# Designing a minibinder against a SUKH-3 immunity protein

Our target is the SUKH-3 immunity protein of a toxin-antitoxin system from Actinomycetes.

Target sequence: MEEQRRRDEQEWADNPRLNAWTAAQAAVFETRSPFDGGGWDFGVRSLDRLEDLLRRRFASYEDILAAHDSEFVGVAAWYLGEVHVRLHGAQWQCGPDPDPRGPGNHEPYVIVPFDRAGEFPPADDDPDEDGRPLTVPLHELDALFLRGPGCHLRDTLDRYRPGER

Starting binder: MRSEEVKLLISYGLLRFLEYIEYKGGSNIKNNEEKLEEFVDFVIDEKPSEKYADYIGSLSKEDKKKLKKRFLKALRRFVKRL

Co-folded model of the target and the binder:
Amino acid sequence: MEEQRRRDEQEWADNPRLNAWTAAQAAVFETRSPFDGGGWDFGVRSLDRLEDLLRRRFASYEDILAAHDSEFVGVAAWYLGEVHVRLHGAQWQCGPDPDPRGPGNHEPYVIVPFDRAGEFPPADDDPDEDGRPLTVPLHELDALFLRGPGCHLRDTLDRYRPGER
Amino acid sequence: MRSEEVKLLISYGLLRFLEYIEYKGGSNIKNNEEKLEEFVDFVIDEKPSEKYADYIGSLSKEDKKKLKKRFLKALRRFVKRL
Repeated sequence: MEEQRRRDEQEWADNPRLNAWTAAQAAVFETRSPFDGGGWDFGVRSLDRLEDLLRRRFASYEDILAAHDSEFVGVAAWYLGEVHVRLHGAQWQCGPDPDPRGPGNHEPYVIVPFDRAGEFPPADDDPDEDGRPLTVPLHELDALFLRGPGCHLRDTLDRYRPGER
Repeated sequence: MRSEEVKLLISYGLLRFLEYIEYKGGSNIKNNEEKLEEFVDFVIDEKPSEKYADYIGSLSKEDKKKLKKRFLKALRRFVKRL
């Protein structure tokens, strides 16, 4: 089981499908960024800037849903995930198979690598479950428009601090 | 069922809950434990997202029970933060 999980993690964190996606988002961001202004430093406060940009671009939950395939939303989701990678050592994953077969094959997500599972206590009601935080950036963008102006993208980082639960 | 798959389904389930309470007029259920349990049952058994319906439908009875328990626990925590 541990060896199989290590093998699965390697395949889901490093495969042509995922790598092409991350490279494409990074390239758009770097060469013709859809974001206003410069100085996007992947820091915590840059998530406040991204949040403001999203709220100026989309008026409603329905508006961002309709734009899910857009370049702007793709780069925004990638940026949010990259902040988790750079600040907390999260790892991008996505199923390598292009046919959607399970929940991990639809959208790229970030998760704490398995070798750090000991930093996050397991869930009380399932002793075989680990407590590693996992974030689906696209879901967090959607949630921003459902939760109202009192909720912030930076809050997605809170559960990644070890010992904070 | 993999830990990652449970976490992904819960992420989606919380999004469905937000949609229900904020957008579909279901705000009265967030303070009612029986209604939260009914919502979890509804999403998993009766109206799963088309995106995940085949996967959820393939789960064993025991795996569905575990998923519902985890989802309800996550939902209780989530409601406290609303």

Every structure and binding outcome here is computed, not measured.

## Along helix 1

We begin with Ser11Leu and Leu15Trp in the binder's helix 1, and the pair is predicted to be tolerated. Position 11 trades a hydrogen bond to target His139 for contact with Leu134, while the tryptophan reaches target Tyr61. Added packing may offset the lost bond. The starting design remains the current lead.

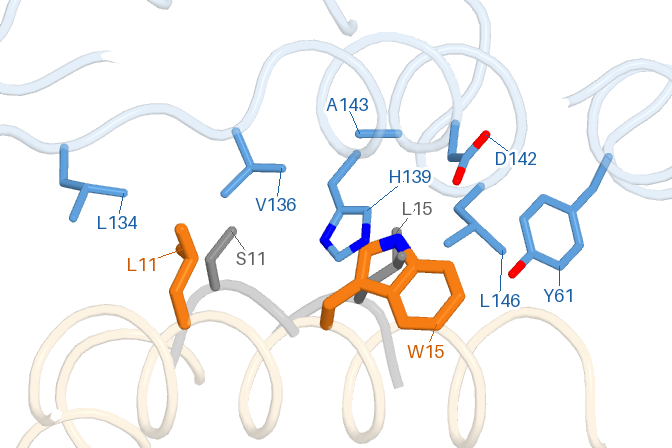
Leu15Trp and Ser11Leu, with old side chains gray, new ones orange, and target residues including Tyr61, Leu134 and His139 blue. Each close-up shows one of several predicted models, with close polar atoms joined by dashes; the text goes by what most predictions agree on, which may be fewer bonds.

Now take Lys7Phe, Leu15Tyr and Tyr23Phe. This mutant is predicted to bind far worse. Tyr15 gains hydrogen bonds, but Phe23 loses the one to target Glu62, and Phe7 cannot donate lysine's bonds to the target backbone at Asp130 and Arg132. I suspect those backbone bonds matter, though no mutation is tested alone.

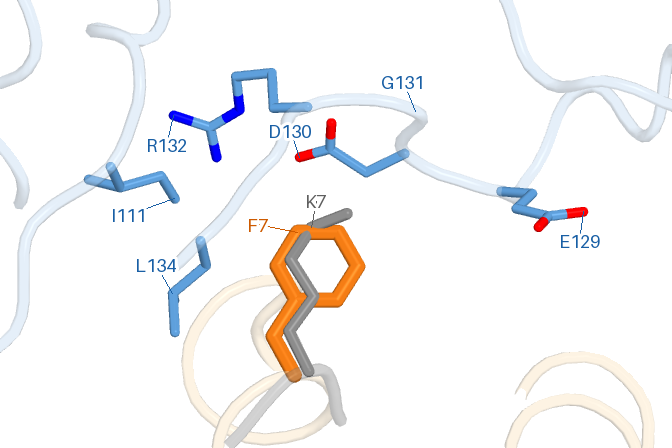
Lys7Phe beside target Ile111, Asp130, Arg132 and Leu134.

With Glu5Leu and Leu15Ile, the modelled interaction gets stronger. Leu5 keeps target Pro103 and adds Trp12, plausibly a better match for these rings than a charged glutamate. Ile15 keeps target His139 and exchanges Asp142 and Ala143 for Leu146. We cannot divide the credit, and both mutations enter the current lead.

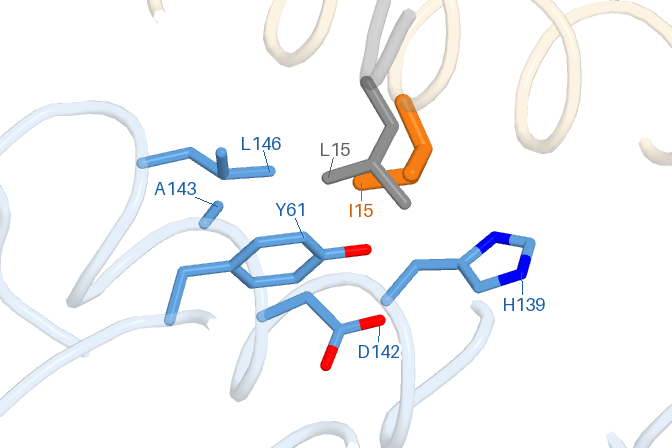
Leu15Ile among target His139, Asp142, Ala143 and Leu146.

## Helices 1 and 4 and the target's acidic loop

Pair Tyr12Ser with Arg70Lys, in helix 4, and predicted binding hardly changes. Serine gives up the ring's contact with target His106 and a backbone hydrogen bond to Glu107. Lys70 forms a salt bridge to target Asp126, perhaps compensating. We keep neither.

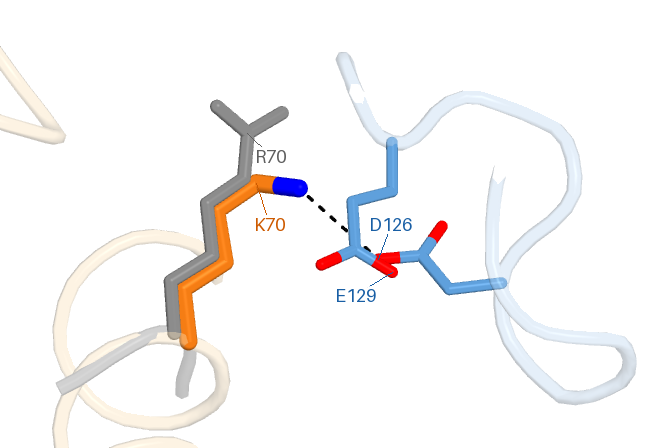
Arg70Lys with target Asp126 and Glu129.

Leu8Gln with Lys69Tyr is predicted to be tolerated. Gln8 stays against target Tyr109 and swaps His106 for Leu134, while position 69, previously without a steady partner, hydrogen-bonds to target Asp125. The new bond brings no net gain, so the current lead stands.

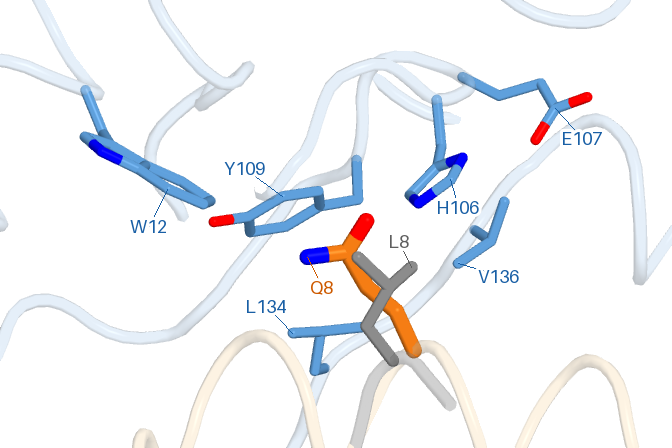
Leu8Gln near target His106, Tyr109 and Leu134.

What about Ile15Ala and Arg70Ile? The modelled interaction stays about as strong. The small alanine still touches target His139 but loses Leu146, and position 70 shifts from target Glu129 to Asp128. Bulk at 15 seems dispensable, but neither mutation is adopted.

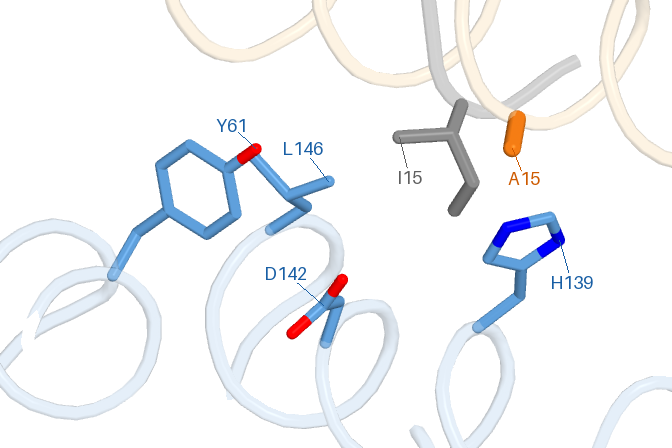
Ile15Ala with target His139 and Leu146.

Next come Glu4Gln and Tyr23His, at opposite ends of helix 1, with little effect on predicted binding. Gln4 loses salt bridges to target Arg5 and Arg132, but also removes a like charge near Glu9, which may balance things. His23 lets go of target Glu62, suggesting that hydrogen bond is expendable. The current lead is unchanged.

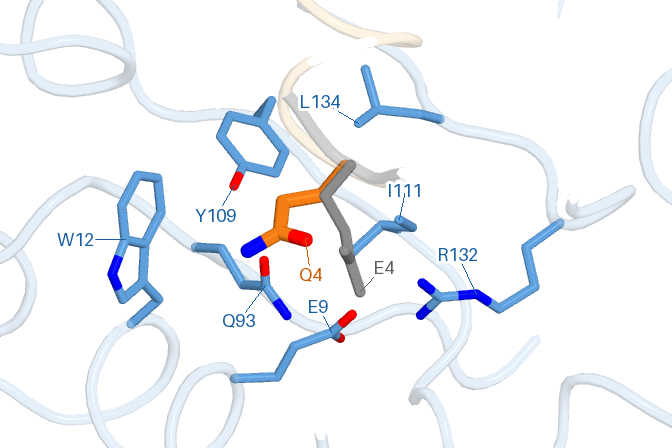
Glu4Gln among target Glu9, Tyr109 and Arg132.

Arg70Leu, Arg81His and Leu82Lys, toward the binder's C-terminus, are together predicted to be neutral. Leu70 lies against target Asp128 and Glu129, much as arginine lies against Glu129. Positions 81 and 82 only graze the target before and after, so probably have little influence. We leave these behind.

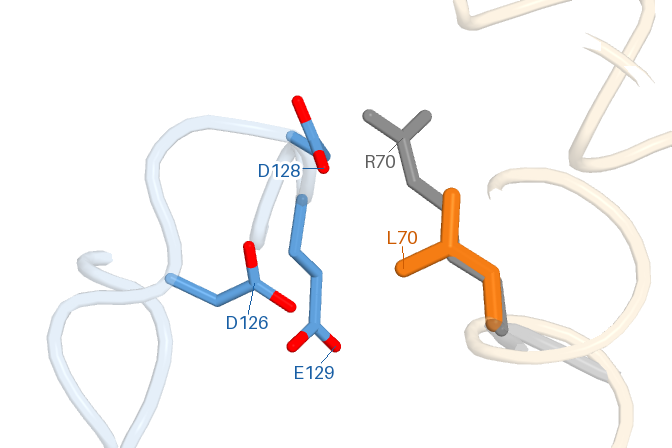
Arg70Leu beside target Asp126, Asp128 and Glu129.

## Helix 1 and its neighbours

We combine Glu4Ile with Tyr52Leu and Tyr55Trp in helix 3, and the mutant is predicted to bind about equally well. Ile4 replaces salt bridges with packing against target Glu9, Trp12 and Tyr109. That may offset a retreat in helix 3, where Leu52 only brushes target Pro103 and Trp55 has no lasting contact. Nothing carries forward.

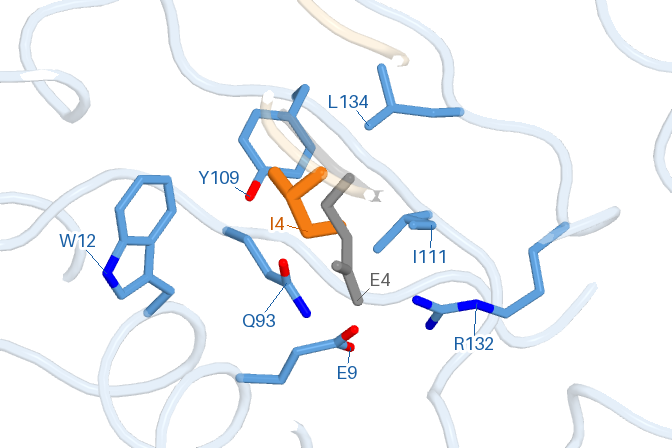
Glu4Ile with target Glu9, Trp12 and Tyr109.

Leu8Arg and Ile15Met are predicted to destabilize the complex greatly. Arg8 keeps target Tyr109 and hydrogen-bonds to Asn105, while binder Leu5 loses target Trp12. Met15 makes the same contacts as the original leucine, so the likelier problem is a long, charged side chain beside target Tyr109 and Leu134, where neutral glutamine is accepted.

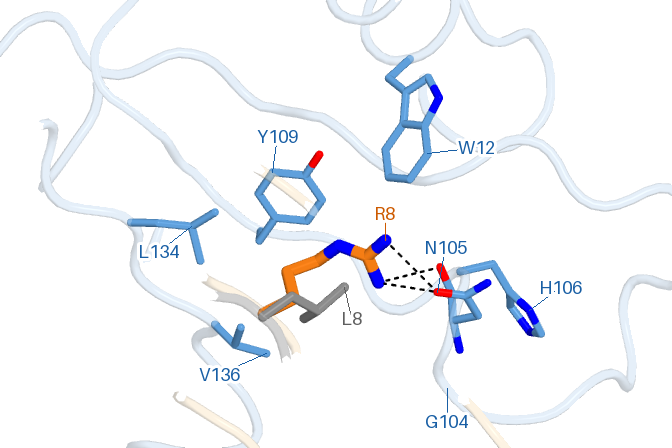
Leu8Arg near target Asn105, Tyr109 and Leu134.

With Ser3Tyr, Glu19Phe and Lys69Tyr, the modelled interaction gets much weaker. The binder cannot be placed reliably, so we have no new contacts to read. In the current lead, Ser3 hydrogen-bonds to target Asp130, and Glu19 to target Tyr61. Since Tyr69 is tolerated earlier, replacing one or both with a bulky ring is the more plausible cause.

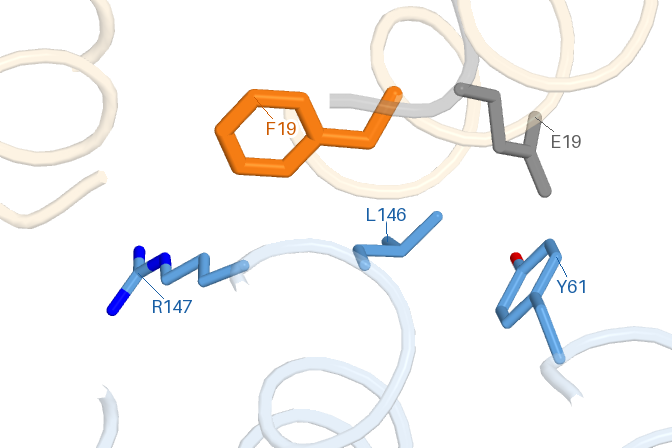
Glu19Phe with target Tyr61, Leu146 and Arg147.

## Helix 3 and the rest of the binding face

Consider Glu22Lys, Tyr52Trp and Arg70Tyr, a combination predicted to be advantageous. Position 22 still touches target Leu146, and position 52 moves from target Asn105 and His106 onto Pro103, a natural partner for an aromatic ring. Tyr70 hydrogen-bonds to target Asp126, while binder Lys69 and Lys73 gain salt bridges to that acidic loop, although Lys7 and Lys51 lose salt bridges. Any of the mutations may contribute, and this becomes the current lead.

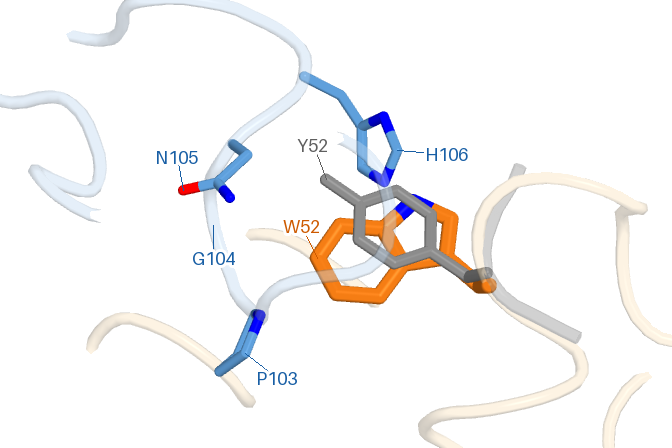
Tyr52Trp beside target Pro103, Asn105 and His106.

On that background, Leu18Trp and Tyr55Phe leave predicted binding about level. Trp18 retains target Leu146 and Arg147 but not Ala143. Phe55 still rests on target Pro103, suggesting the hydroxyl adds little. We retain the current lead.

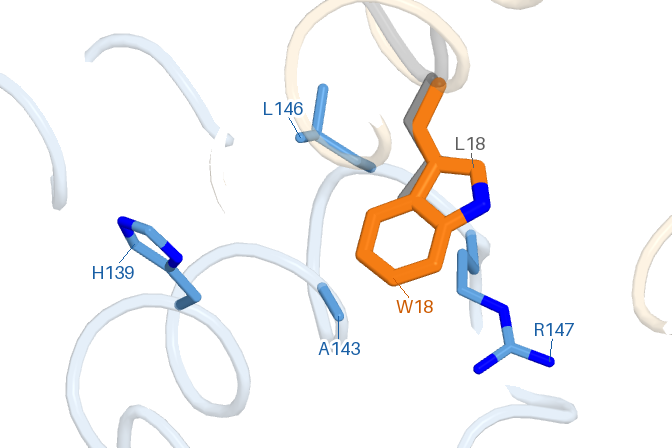
Leu18Trp near target Ala143, Leu146 and Arg147.

Glu4Ile, this time with Tyr12Lys, is predicted to be tolerated. Ile4 again exchanges salt bridges for target Trp12 and Tyr109, while Lys12 keeps target His139 but loses His106. Packing and charge pairing look interchangeable at position 4, and neither mutation is kept.

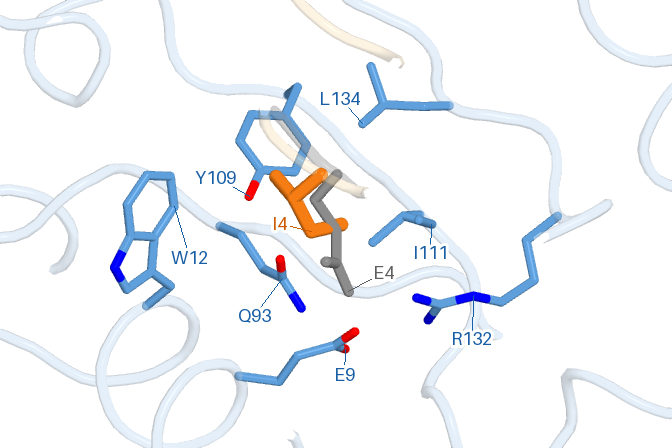
Glu4Ile among target Trp12, Tyr109 and Arg132.

The mutant carrying Tyr23Asp and Trp52Leu is predicted to bind worse. Asp23 loses target Glu62, which it may repel, and binder positions 5, 52 and 55 all lose target Pro103. His23 and Leu52 are each tolerated in earlier combinations, so the cause may be the new negative charge, or lost packing that now goes uncompensated.

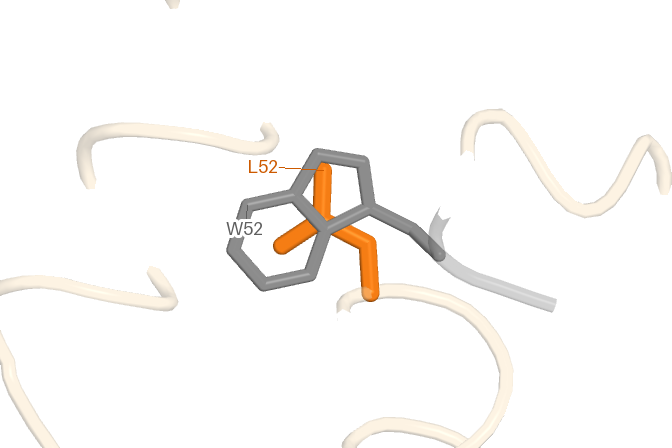
Trp52Leu, with the old binder laid onto the new pose and no target residue close enough to draw.

## The interface as a whole

Our best design therefore carries Glu5Leu, Leu15Ile, Glu22Lys, Tyr52Trp and Arg70Tyr. It is predicted to bind better than the start, with a confidently modelled interface.

Final binder: MRSELVKLLISYGLIRFLEYIKYKGGSNIKNNEEKLEEFVDFVIDEKPSEKWADYIGSLSKEDKKKLKKYFLKALRRFVKRL

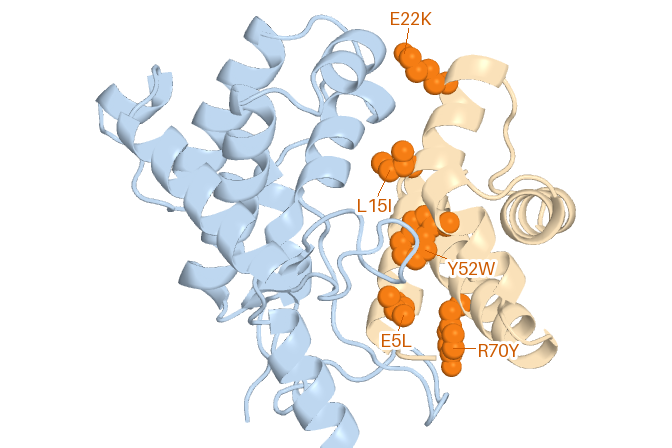
The final complex, with the target pale blue, the binder pale orange and the mutated side chains as orange spheres.

So what does this target want? Helix 1 carries most of the interface, and there the predictions favor nonpolar side chains: Leu5 against target Trp12 and Pro103, Leu8 against target Tyr109, and Ile15 and Leu18 around target Leu146. Among them sit polar anchors, with Ser3 and Lys7 bonding around target Asp130, and Glu19 to target Tyr61. Elsewhere, the favored design offers aromatic rings at 52 and 55 to target Pro103, and Tyr70 with nearby lysines to the acidic loop. Positions 4, 12, 15 and 70 accept varied chemistry.

The predictions argue against aromatic replacements at 3, 7 and 19, arginine at 8, and aspartate at 23 combined with leucine at 52. Each warning is an inference from mutations made together.